# Substitutions in a nanobody against a hemerythrin-like protein

The surface covered by this nanobody was a mostly helical face of a hemerythrin-like domain-containing protein from Streptosporangiales, together with the loop at the C-terminal end of the modelled chain. Leucines and aromatic side chains lay there among acidic residues and histidines. All structures and effects described here were predicted by computer and judged at the interface, and none was measured.

Target sequence: MTDGQRLVAWGDELVKLHDGFRRDLAALRESRLEAADLRTHCLAFCDALHLHHEGEDGALFPHLGTEHPELAAALARLRAEHQVVARLMNEIRTCLAAGDGVRAELDRLATELEAHLDYEEEQLVPILNRMRTLPEGV

Starting nanobody: QVQLVESGGALVQPGGSLRLSCAASGFKVRYANLRWYRQAPGKEREWVAGMGASFGRKSYEDSVKGRFTISRDDARNTVYLQMNSLKPEDTAVYYCNVRLSGNYWGQGTQVTVSS

Here is the predicted structure of the unmutated complex.
């Protein structure tokens, strides 16, 4: 069998998704979009990131905590960081409604998100790459 | 503005195959929870297949497992439902559904499986 069995490298898939968020946030921060277009793209980005963290908190992290109890402290920190990111996204939504200040808030989100994604990848990618399966629906 | 447009519904014979497409705009399918539903005449809309936002994990209603495959093409921003070994019971209007911050639906595409 030359190539009949393959493992999905789930950690590498997580990095691909995270790199999408990194690229999209950078594009928002550097964009010359008019206010209505910037609002649309920022809201779509915040919604996508929220959904990703919701899936982690609700499905992935509970599964990892059960299978890998040694990750308990890392998972707790990651959940707390999701709350910080959520607050920053809410501030972005407020700035978009007010029509002012969104770029400063995008810069704050970028700093926090980069640190969060780096930590998450450091802690989870090696373990995810060894896993045979993930919960359905993630 | 989020928009979903299904296509590919047709009349096919039992045992046949069909691929449905759902072209999306206003968001990236890569980041969304993606779902197909179907509704037969006089029945409630029922979930058929789903694909998770984070890892693309697929799930299926029991009666279609092994016959239907959900997939997506991120470059074309399109969701697919490959339907094989079709049965008369699969006759329905098929709807693409996206969950992001809200639930969004396409207009539906008719699949009819009949001799």
């Amino acid at each position: 069998m030359t190539d009949g069995q393959r493992l999905v490298a789930w950690g590498d898939e997580l990095v691909k998704l995270h790199d999408g968020f990194r690229r999209d946030l950078a594009a928002l921060r550097e964009s010359r979009l008019e206010a209505a277009d910037l609002r649309t793209h920022c809201l779509a980005f915040c919604d996508a990131l929220h959904l990703h963290h919701e899936g982690e908190d609700g499905a992935l992290f509970p599964h990892l905590g059960t299978e890998h109890p040694e990750l308990a402290a890392a998972l707790a920190r990651l959940r707390a960081e999701h709350q910080v990111v959520a607050r920053l996204m809410n501030e972005i939504r407020t700035c978009l409604a007010a029509g002012d200040g969104v770029r400063a808030e995008l810069d704050r989100l970028a700093t926090e998100l980069e640190a969060h994604l780096d930590y998450e990848e450091e802690q989870l990618v090696p373990i995810l790459n060894r896993m045979r399966t993930l919960p359905e629906g993630v | 503005q989020v928009q979903l447009v299904e296509s590919g519904g047709a009349l096919v014979q039992p045992g046949g195959s069909l691929r449905l497409s759902c072209a999306a705009s206003g968001f990236k399918v890569r980041y969304a929870n993606l779902r197909w539903y179907r509704q037969a005449p006089g029945k409630e809309r029922e979930w058929v297949a789903g694909m998770g936002a984070s890892f693309g994990r697929k799930s299926y209603e029991d009666s279609v497992k092994g016959r239907f495959t959900i997939s997506r093409d991120d470059a074309r921003n399109t969701v697919y439902l490959q339907m094989n070994s079709l049965k008369p019971e699969d006759t329905a209007v098929y709807y693409c559904n996206v969950r992001l911050s809200g639930n969004y639906w396409g207009q539906g595409t008719q699949v009819t499986v009949s001799s």

Residues are numbered sequentially along each chain, without an antibody numbering scheme. Every substitution was made in the binder, and each design was compared with its parent, the best design up to that point.

## G to V at position 56

Per the model, G to V at position 56 probably impaired recognition of the target severely. In the parent, this CDR2 glycine only grazed the target's V138, and with valine the binder could no longer be placed with confidence. So small a contact hardly explains the loss. Glycine allows backbone angles that a branched residue resists, so valine may have distorted the loop. G56 stayed.

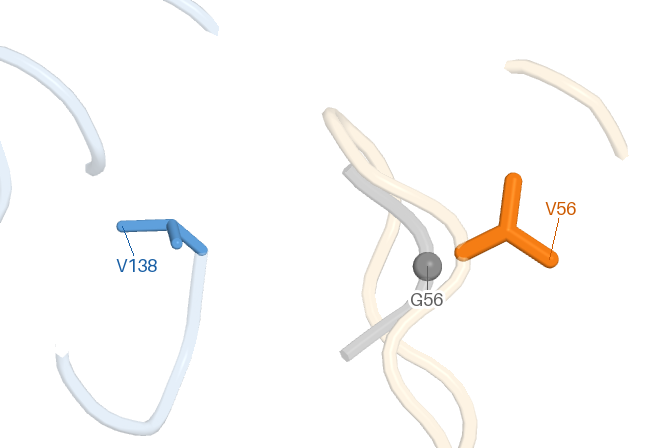
G to V at position 56 near the target's V138, with the old side chain in gray, the new one in orange and target residues in blue. In every panel, a dashed line is a polar contact in that particular model; the text goes by what most predictions agree on, which may be fewer bonds.

## S to M at position 54

The model suggested that S to M at position 54 left affinity for the target higher than before. The CDR2 serine had made a hydrogen bond to the target's H52. Methionine gave that up and packed against the target's L14, H52, G55, E56, L60 and V138, while the binder's A53 lost its packing on the target's L51. A long, flexible, nonpolar side chain apparently filled space between the helices and the terminal loop that serine could not reach. This design became the parent.

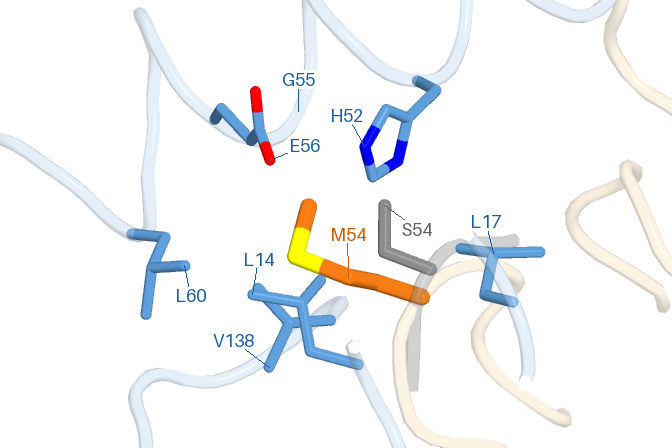
S to M at position 54, with the target's L14, H52, G55, E56, L60 and V138.

## K to D at position 28, G to N at 52 and R to V at 57

Had K to D at position 28, G to N at 52 and R to V at 57 been adopted, the target would be held far more weakly, by prediction. No reliable pose emerged. In the parent, K28 in CDR1 formed a salt bridge with the target's D24, which an aspartate would be likely to repel. In CDR2, G52 brushed the target's V138, and R57 lay against its W10, L134 and V138 and hydrogen bonded to the L134 backbone. Valine has neither that reach nor a side-chain donor. The blame could not be apportioned, and the parent was kept.

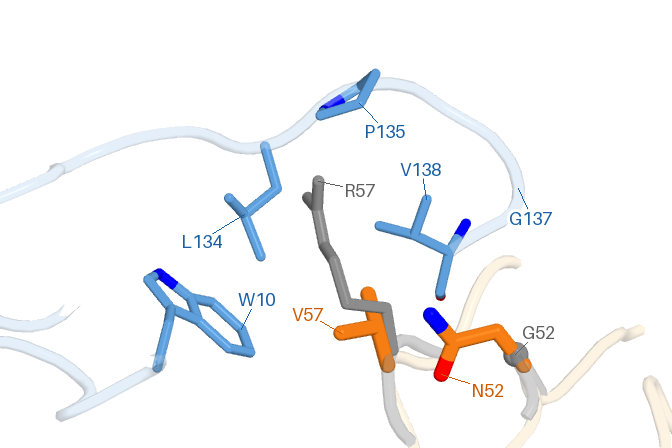
R to V at position 57 and G to N at 52, laid onto the parent's pose beside the target's W10, L134 and V138.

## Y to L at position 31, A to Q at 32 and F to L at 55

Y to L at position 31, A to Q at 32 and F to L at 55 were together expected to lower affinity sharply. The model found no convincing way to dock this binder. The parent's Y31 in CDR1 had packed against the target's L17, F21, D24 and A48, with hydrogen bonds to D24 and the G20 backbone, while A32 scarcely met the target's L51. F55 in CDR2 had rested on the target's W10, E13, L14, L60, L134 and V138. Losing two well-surrounded rings was a plausible cause, though the glutamine may have contributed. All three substitutions were dropped.

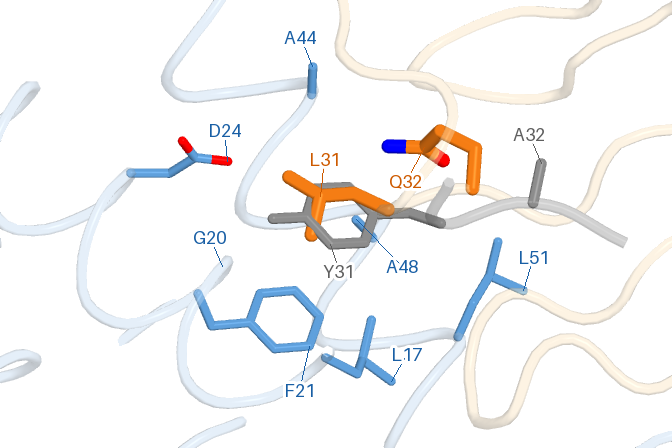
Y to L at position 31 and A to Q at 32, with the target's L17, F21, D24, A48 and L51.

## G to S at position 52

According to the model, G to S at position 52 probably enhanced recognition. Where glycine had only skimmed the target's V138, serine packed against it and hydrogen bonded to its backbone. The binder's R57 moved its hydrogen bond from the target's L134 backbone to that of P135, K28 added packing on the target's D24, and M54 lost the target's L14. A small polar side chain seemed well suited to securing the exposed backbone of the terminal loop. S52 joined M54 in the new parent.

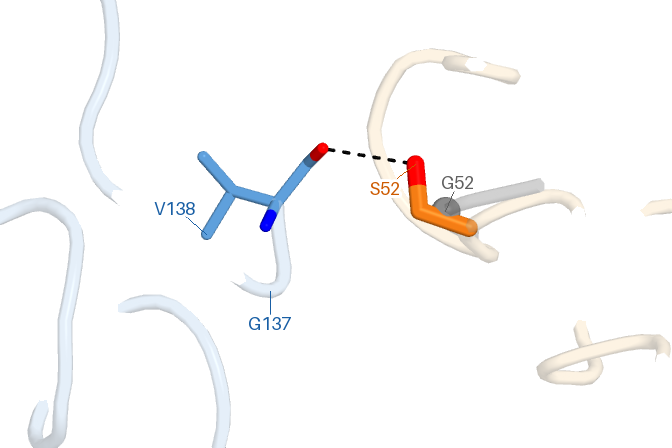
G to S at position 52, beside the target's G137 and V138.

## R to S at position 30, Y to V at 31 and R to S at 57

The model put affinity far lower than before with R to S at position 30, Y to V at 31 and R to S at 57. S30 in CDR1 barely reached the target's L17, on which arginine had packed. V31 kept the target's F21 and A48 but lost L17, D24 and all of tyrosine's hydrogen bonds. S57 bonded to the target's V138 backbone but gave up W10, L134 and P135. Shortening side chains at both ends of the interface evidently cost more than a few new contacts elsewhere repaid. The parent stood.

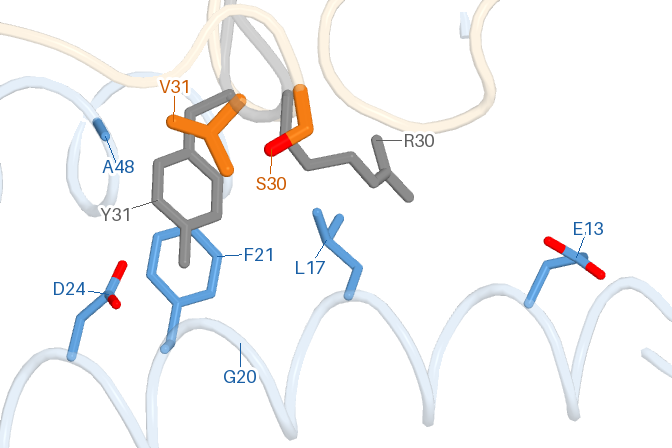
Y to V at position 31 and R to S at 30, with the target's L17, G20, F21, D24 and A48.

## S to G at position 101

With S to G at position 101, the target was predicted to be held about equally tightly. The CDR3 serine had packed on and hydrogen bonded to the target's D47, which glycine hardly touched. The binder's L100 gained the target's L51, while R30 and F55 lost the target's L17 and L60, respectively. The hydrogen bond seemed to be worth little overall, perhaps because water could replace it. With no gain, S101 was retained.

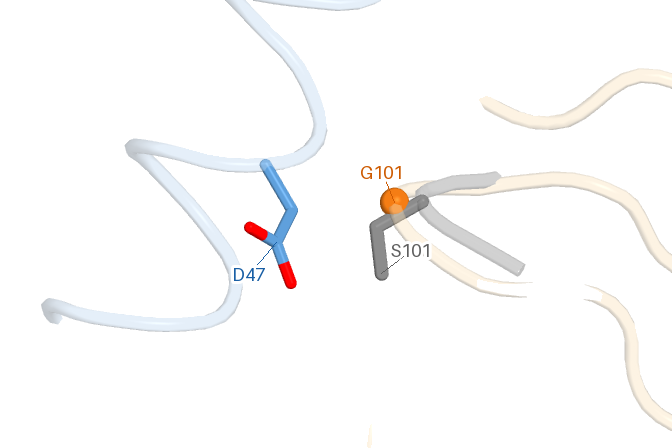
S to G at position 101, next to the target's D47.

## Y to V at position 31

On its own, Y to V at position 31 was expected to lower affinity. Valine again packed only on the target's F21 and A48, losing L17, D24 and the hydrogen bonds to D24 and the G20 and F21 backbone. The binder's R30 also came away from the target's L17. Valine was probably too short to span the site, and it lacked a hydroxyl. The drop was smaller than when positions 30 and 57 changed too, suggesting that one or both of those serines had added harm. Y31 was kept.

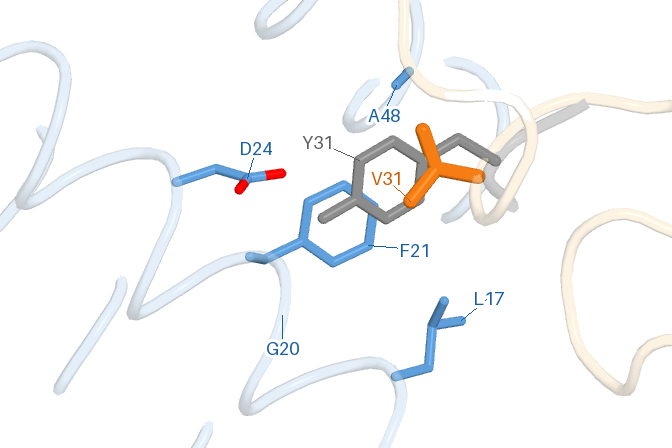
Y to V at position 31, with the target's L17, G20, F21, D24 and A48.

## K to F at position 28, S to N at 52 and A to P at 53

Per the model, K to F at position 28, S to N at 52 and A to P at 53 probably impaired recognition. F28 gave up the salt bridge to the target's D24 for a glancing contact with A44. N52 kept serine's contacts with the target's V138, and P53 in CDR2, like alanine, made little contact. The binder's R30 left the target's L17 and came near its like-charged R23, and L100 lost the target's D47, although M54 regained L14. Poorer charge pairing was a reasonable suspect, but proline could also have strained the loop. None was carried forward.

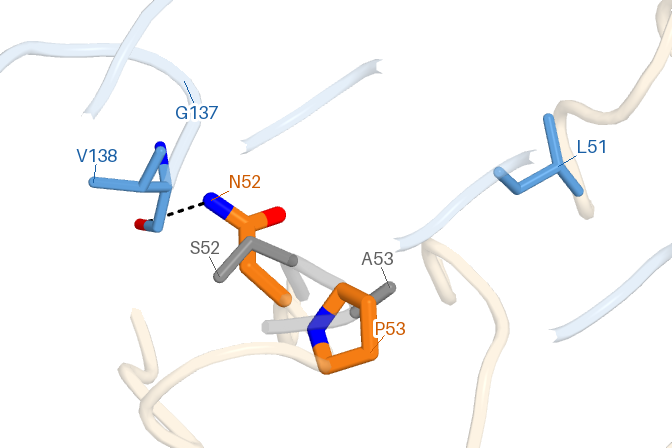
S to N at position 52 and A to P at 53, with the target's L51, G137 and V138.

## K to Y at position 28, Y to N at 31 and R to T at 99

The model suggested that K to Y at position 28, Y to N at 31 and R to T at 99 left affinity lower than before. Y28 only brushed the target's D24 and H41, and N31 kept F21 and A48 without tyrosine's hydrogen bonds. In CDR3, T99 lost arginine's salt bridge to the target's E54 and barely met L51. The binder's R30 formed a new salt bridge to the target's D24, apparently too little to offset these combined losses. The parent was unchanged.

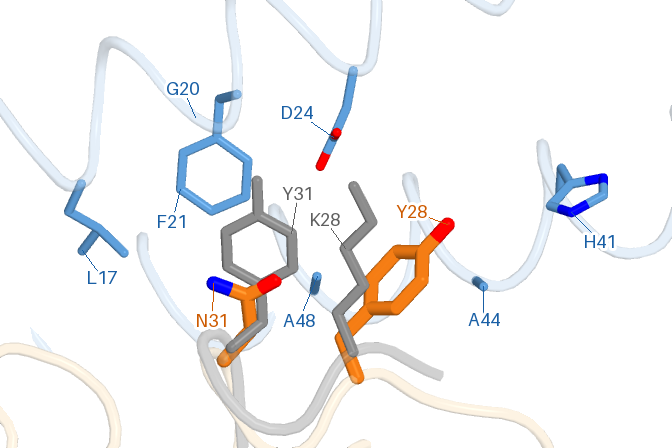
Y to N at position 31 and K to Y at 28, with the target's F21, D24, H41 and A48.

## S to N at position 52, M to S at 54 and S to G at 101

Adopting S to N at position 52, M to S at 54 and S to G at 101 would, by prediction, have left the target held much more weakly. N52 preserved the contacts with the target's V138, and G101 largely let go of D47. S54 traded methionine's broad packing for a hydrogen bond to the target's H52, and the binder's R57 lost the target's W10. Since G101 alone had been neutral and methionine had earlier beaten serine, position 54 was the likeliest culprit, though asparagine was never tested alone. The design was set aside.

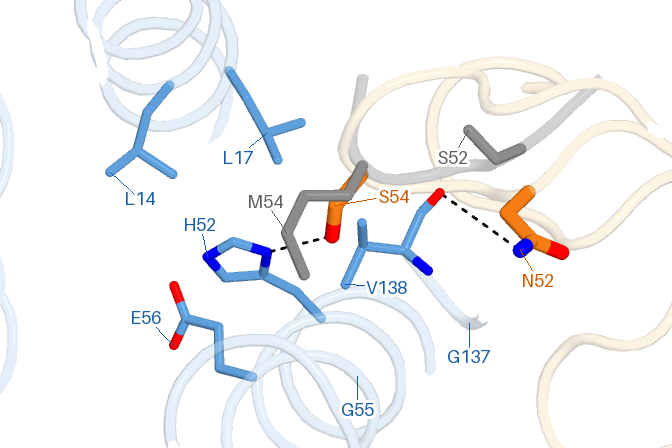
M to S at position 54 and S to N at 52, with the target's H52, G55, E56 and V138.

## Y to R at position 31

Y to R at position 31 was expected to lower affinity greatly. Arginine formed a salt bridge with the target's D24, bonded to the G20 backbone and packed on F21 and A48, but lost L17 and the bond to the F21 backbone. The binder's K28 and F55 also lost packing, on the target's D24 and L60 respectively. The contacts did not explain why this fared worse than valine. Placing a charge among nonpolar residues, near the binder's own K28 and R30, may have been costly. Tyrosine remained.

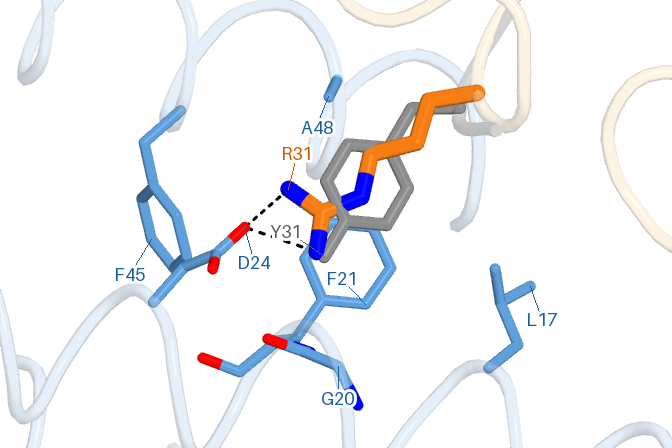
Y to R at position 31, with the target's L17, G20, F21, D24 and A48.

## L to S at position 100

Per the model, L to S at position 100 probably left recognition intact. The CDR3 leucine had packed on the target's D47 and A48, whereas serine made no lasting contact. As with its neighbor at 101, this contact seemed to contribute little. The parent kept L100.

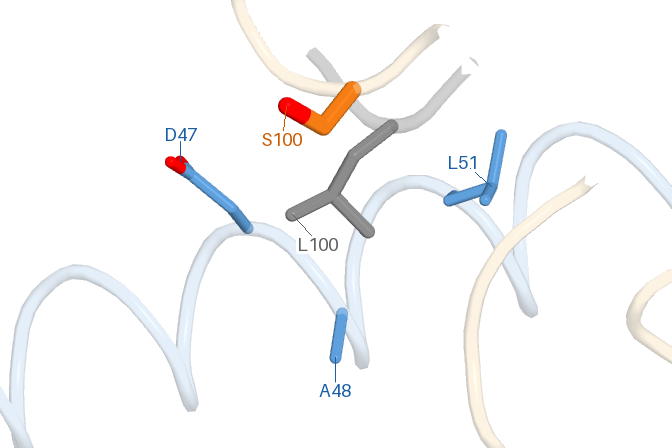
L to S at position 100, with the target's D47, A48 and L51.

## R to F at position 57

The model suggested that R to F at position 57 left affinity far lower than before, and it offered no trustworthy pose. Arginine had lain against the target's W10 and L134 while hydrogen bonding to the P135 backbone. A phenyl ring offers nonpolar surface but is rigid and cannot donate that bond, so hydrophobicity alone seemed insufficient. R57 was kept.

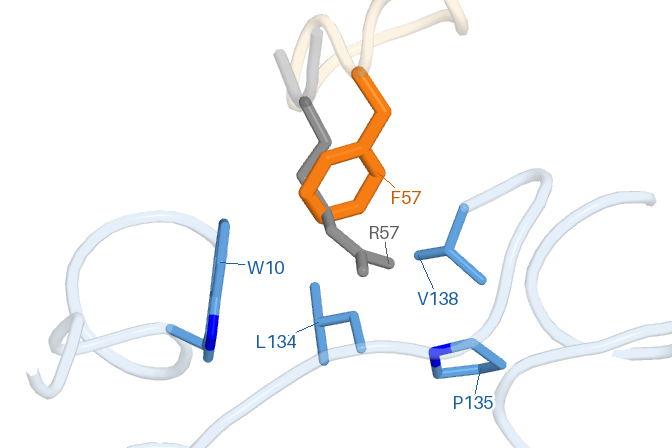
R to F at position 57, with the target's W10, L134, P135 and V138.

## R to P at position 57

Had R to P at position 57 been adopted, the predicted hold on the target would have been far weaker. The binder's placement was again uncertain. Proline lacks the length to mimic arginine's packing on the target's W10 and L134, has no donor for P135, and may also have bent CDR2. Every replacement tried here, alone or in combination, lacked arginine's pairing of reach with a polar tip. The parent stood.

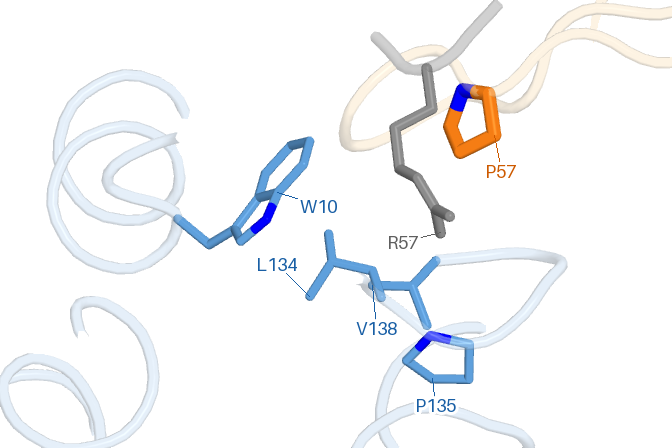
R to P at position 57, with the target's W10, L134, P135 and V138.

## G to S at position 26, N to Y at 33 and R to Y at 99

G to S at position 26, N to Y at 33 and R to Y at 99 were expected to raise affinity. In CDR1, S26 lightly touched the target's T40 as well as the A44 that glycine had grazed. Y33 packed on the target's L51, which asparagine had barely reached, and hydrogen bonded to the G137 backbone. Y99 exchanged the salt bridge to the target's E54 for packing on L51, and the binder's L100 joined it there, while M54 and F55 lost the target's L60. Covering L51 plausibly drove the gain, though no substitution was isolated. All three were carried forward.

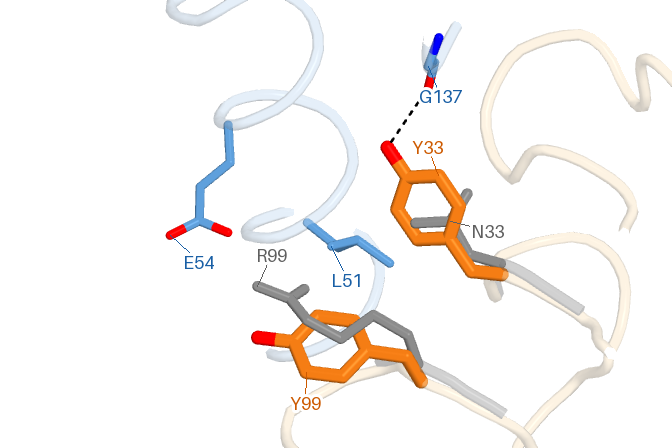
N to Y at position 33 and R to Y at 99, with the target's L51, E54 and G137.

## The best design overall

That last design was the best, with a confidently modelled interface and predicted binding far better than at the start. It differed from the starting nanobody by S26, Y33, S52, M54 and Y99.

Final nanobody: QVQLVESGGALVQPGGSLRLSCAASSFKVRYAYLRWYRQAPGKEREWVAGMSAMFGRKSYEDSVKGRFTISRDDARNTVYLQMNSLKPEDTAVYYCNVYLSGNYWGQGTQVTVSS

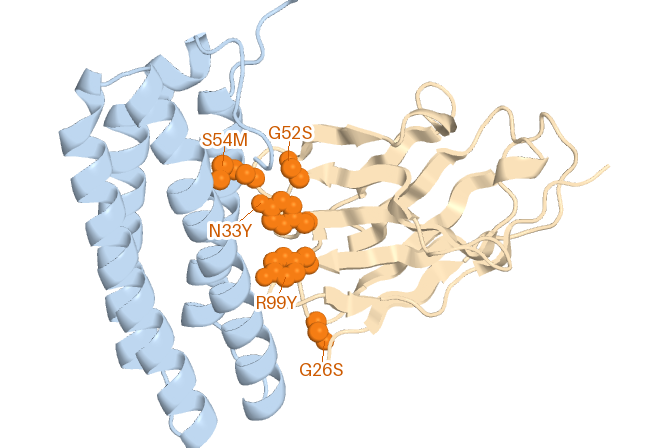
The whole final complex, with the target in pale blue, the binder in pale orange and the side chains that differ from the start as orange spheres.

## What this target wants from a binder

The predictions favored tyrosine at binder position 31, with its ring against the target's L17, F21 and A48 and its hydroxyl available to D24 and the nearby backbone. In CDR2 they favored a small hydrogen bonder at 52 for the target's V138, a long nonpolar side chain at 54 for its H52 to E56 stretch, and arginine at 57 for its W10, L134 and P135. Lysine at 28, phenylalanine at 55 and tyrosines at 33 and 99 also looked desirable, although those positions were only changed in combinations. Positions 100 and 101 each tolerated a smaller residue.

The changes to avoid, by these predictions, were replacing the binder's Y31 or R57, shrinking M54 and putting valine in place of G56. Close packing with hydrogen bonds to the target's backbone generally fared well, while an added salt bridge was no guarantee of better predicted binding.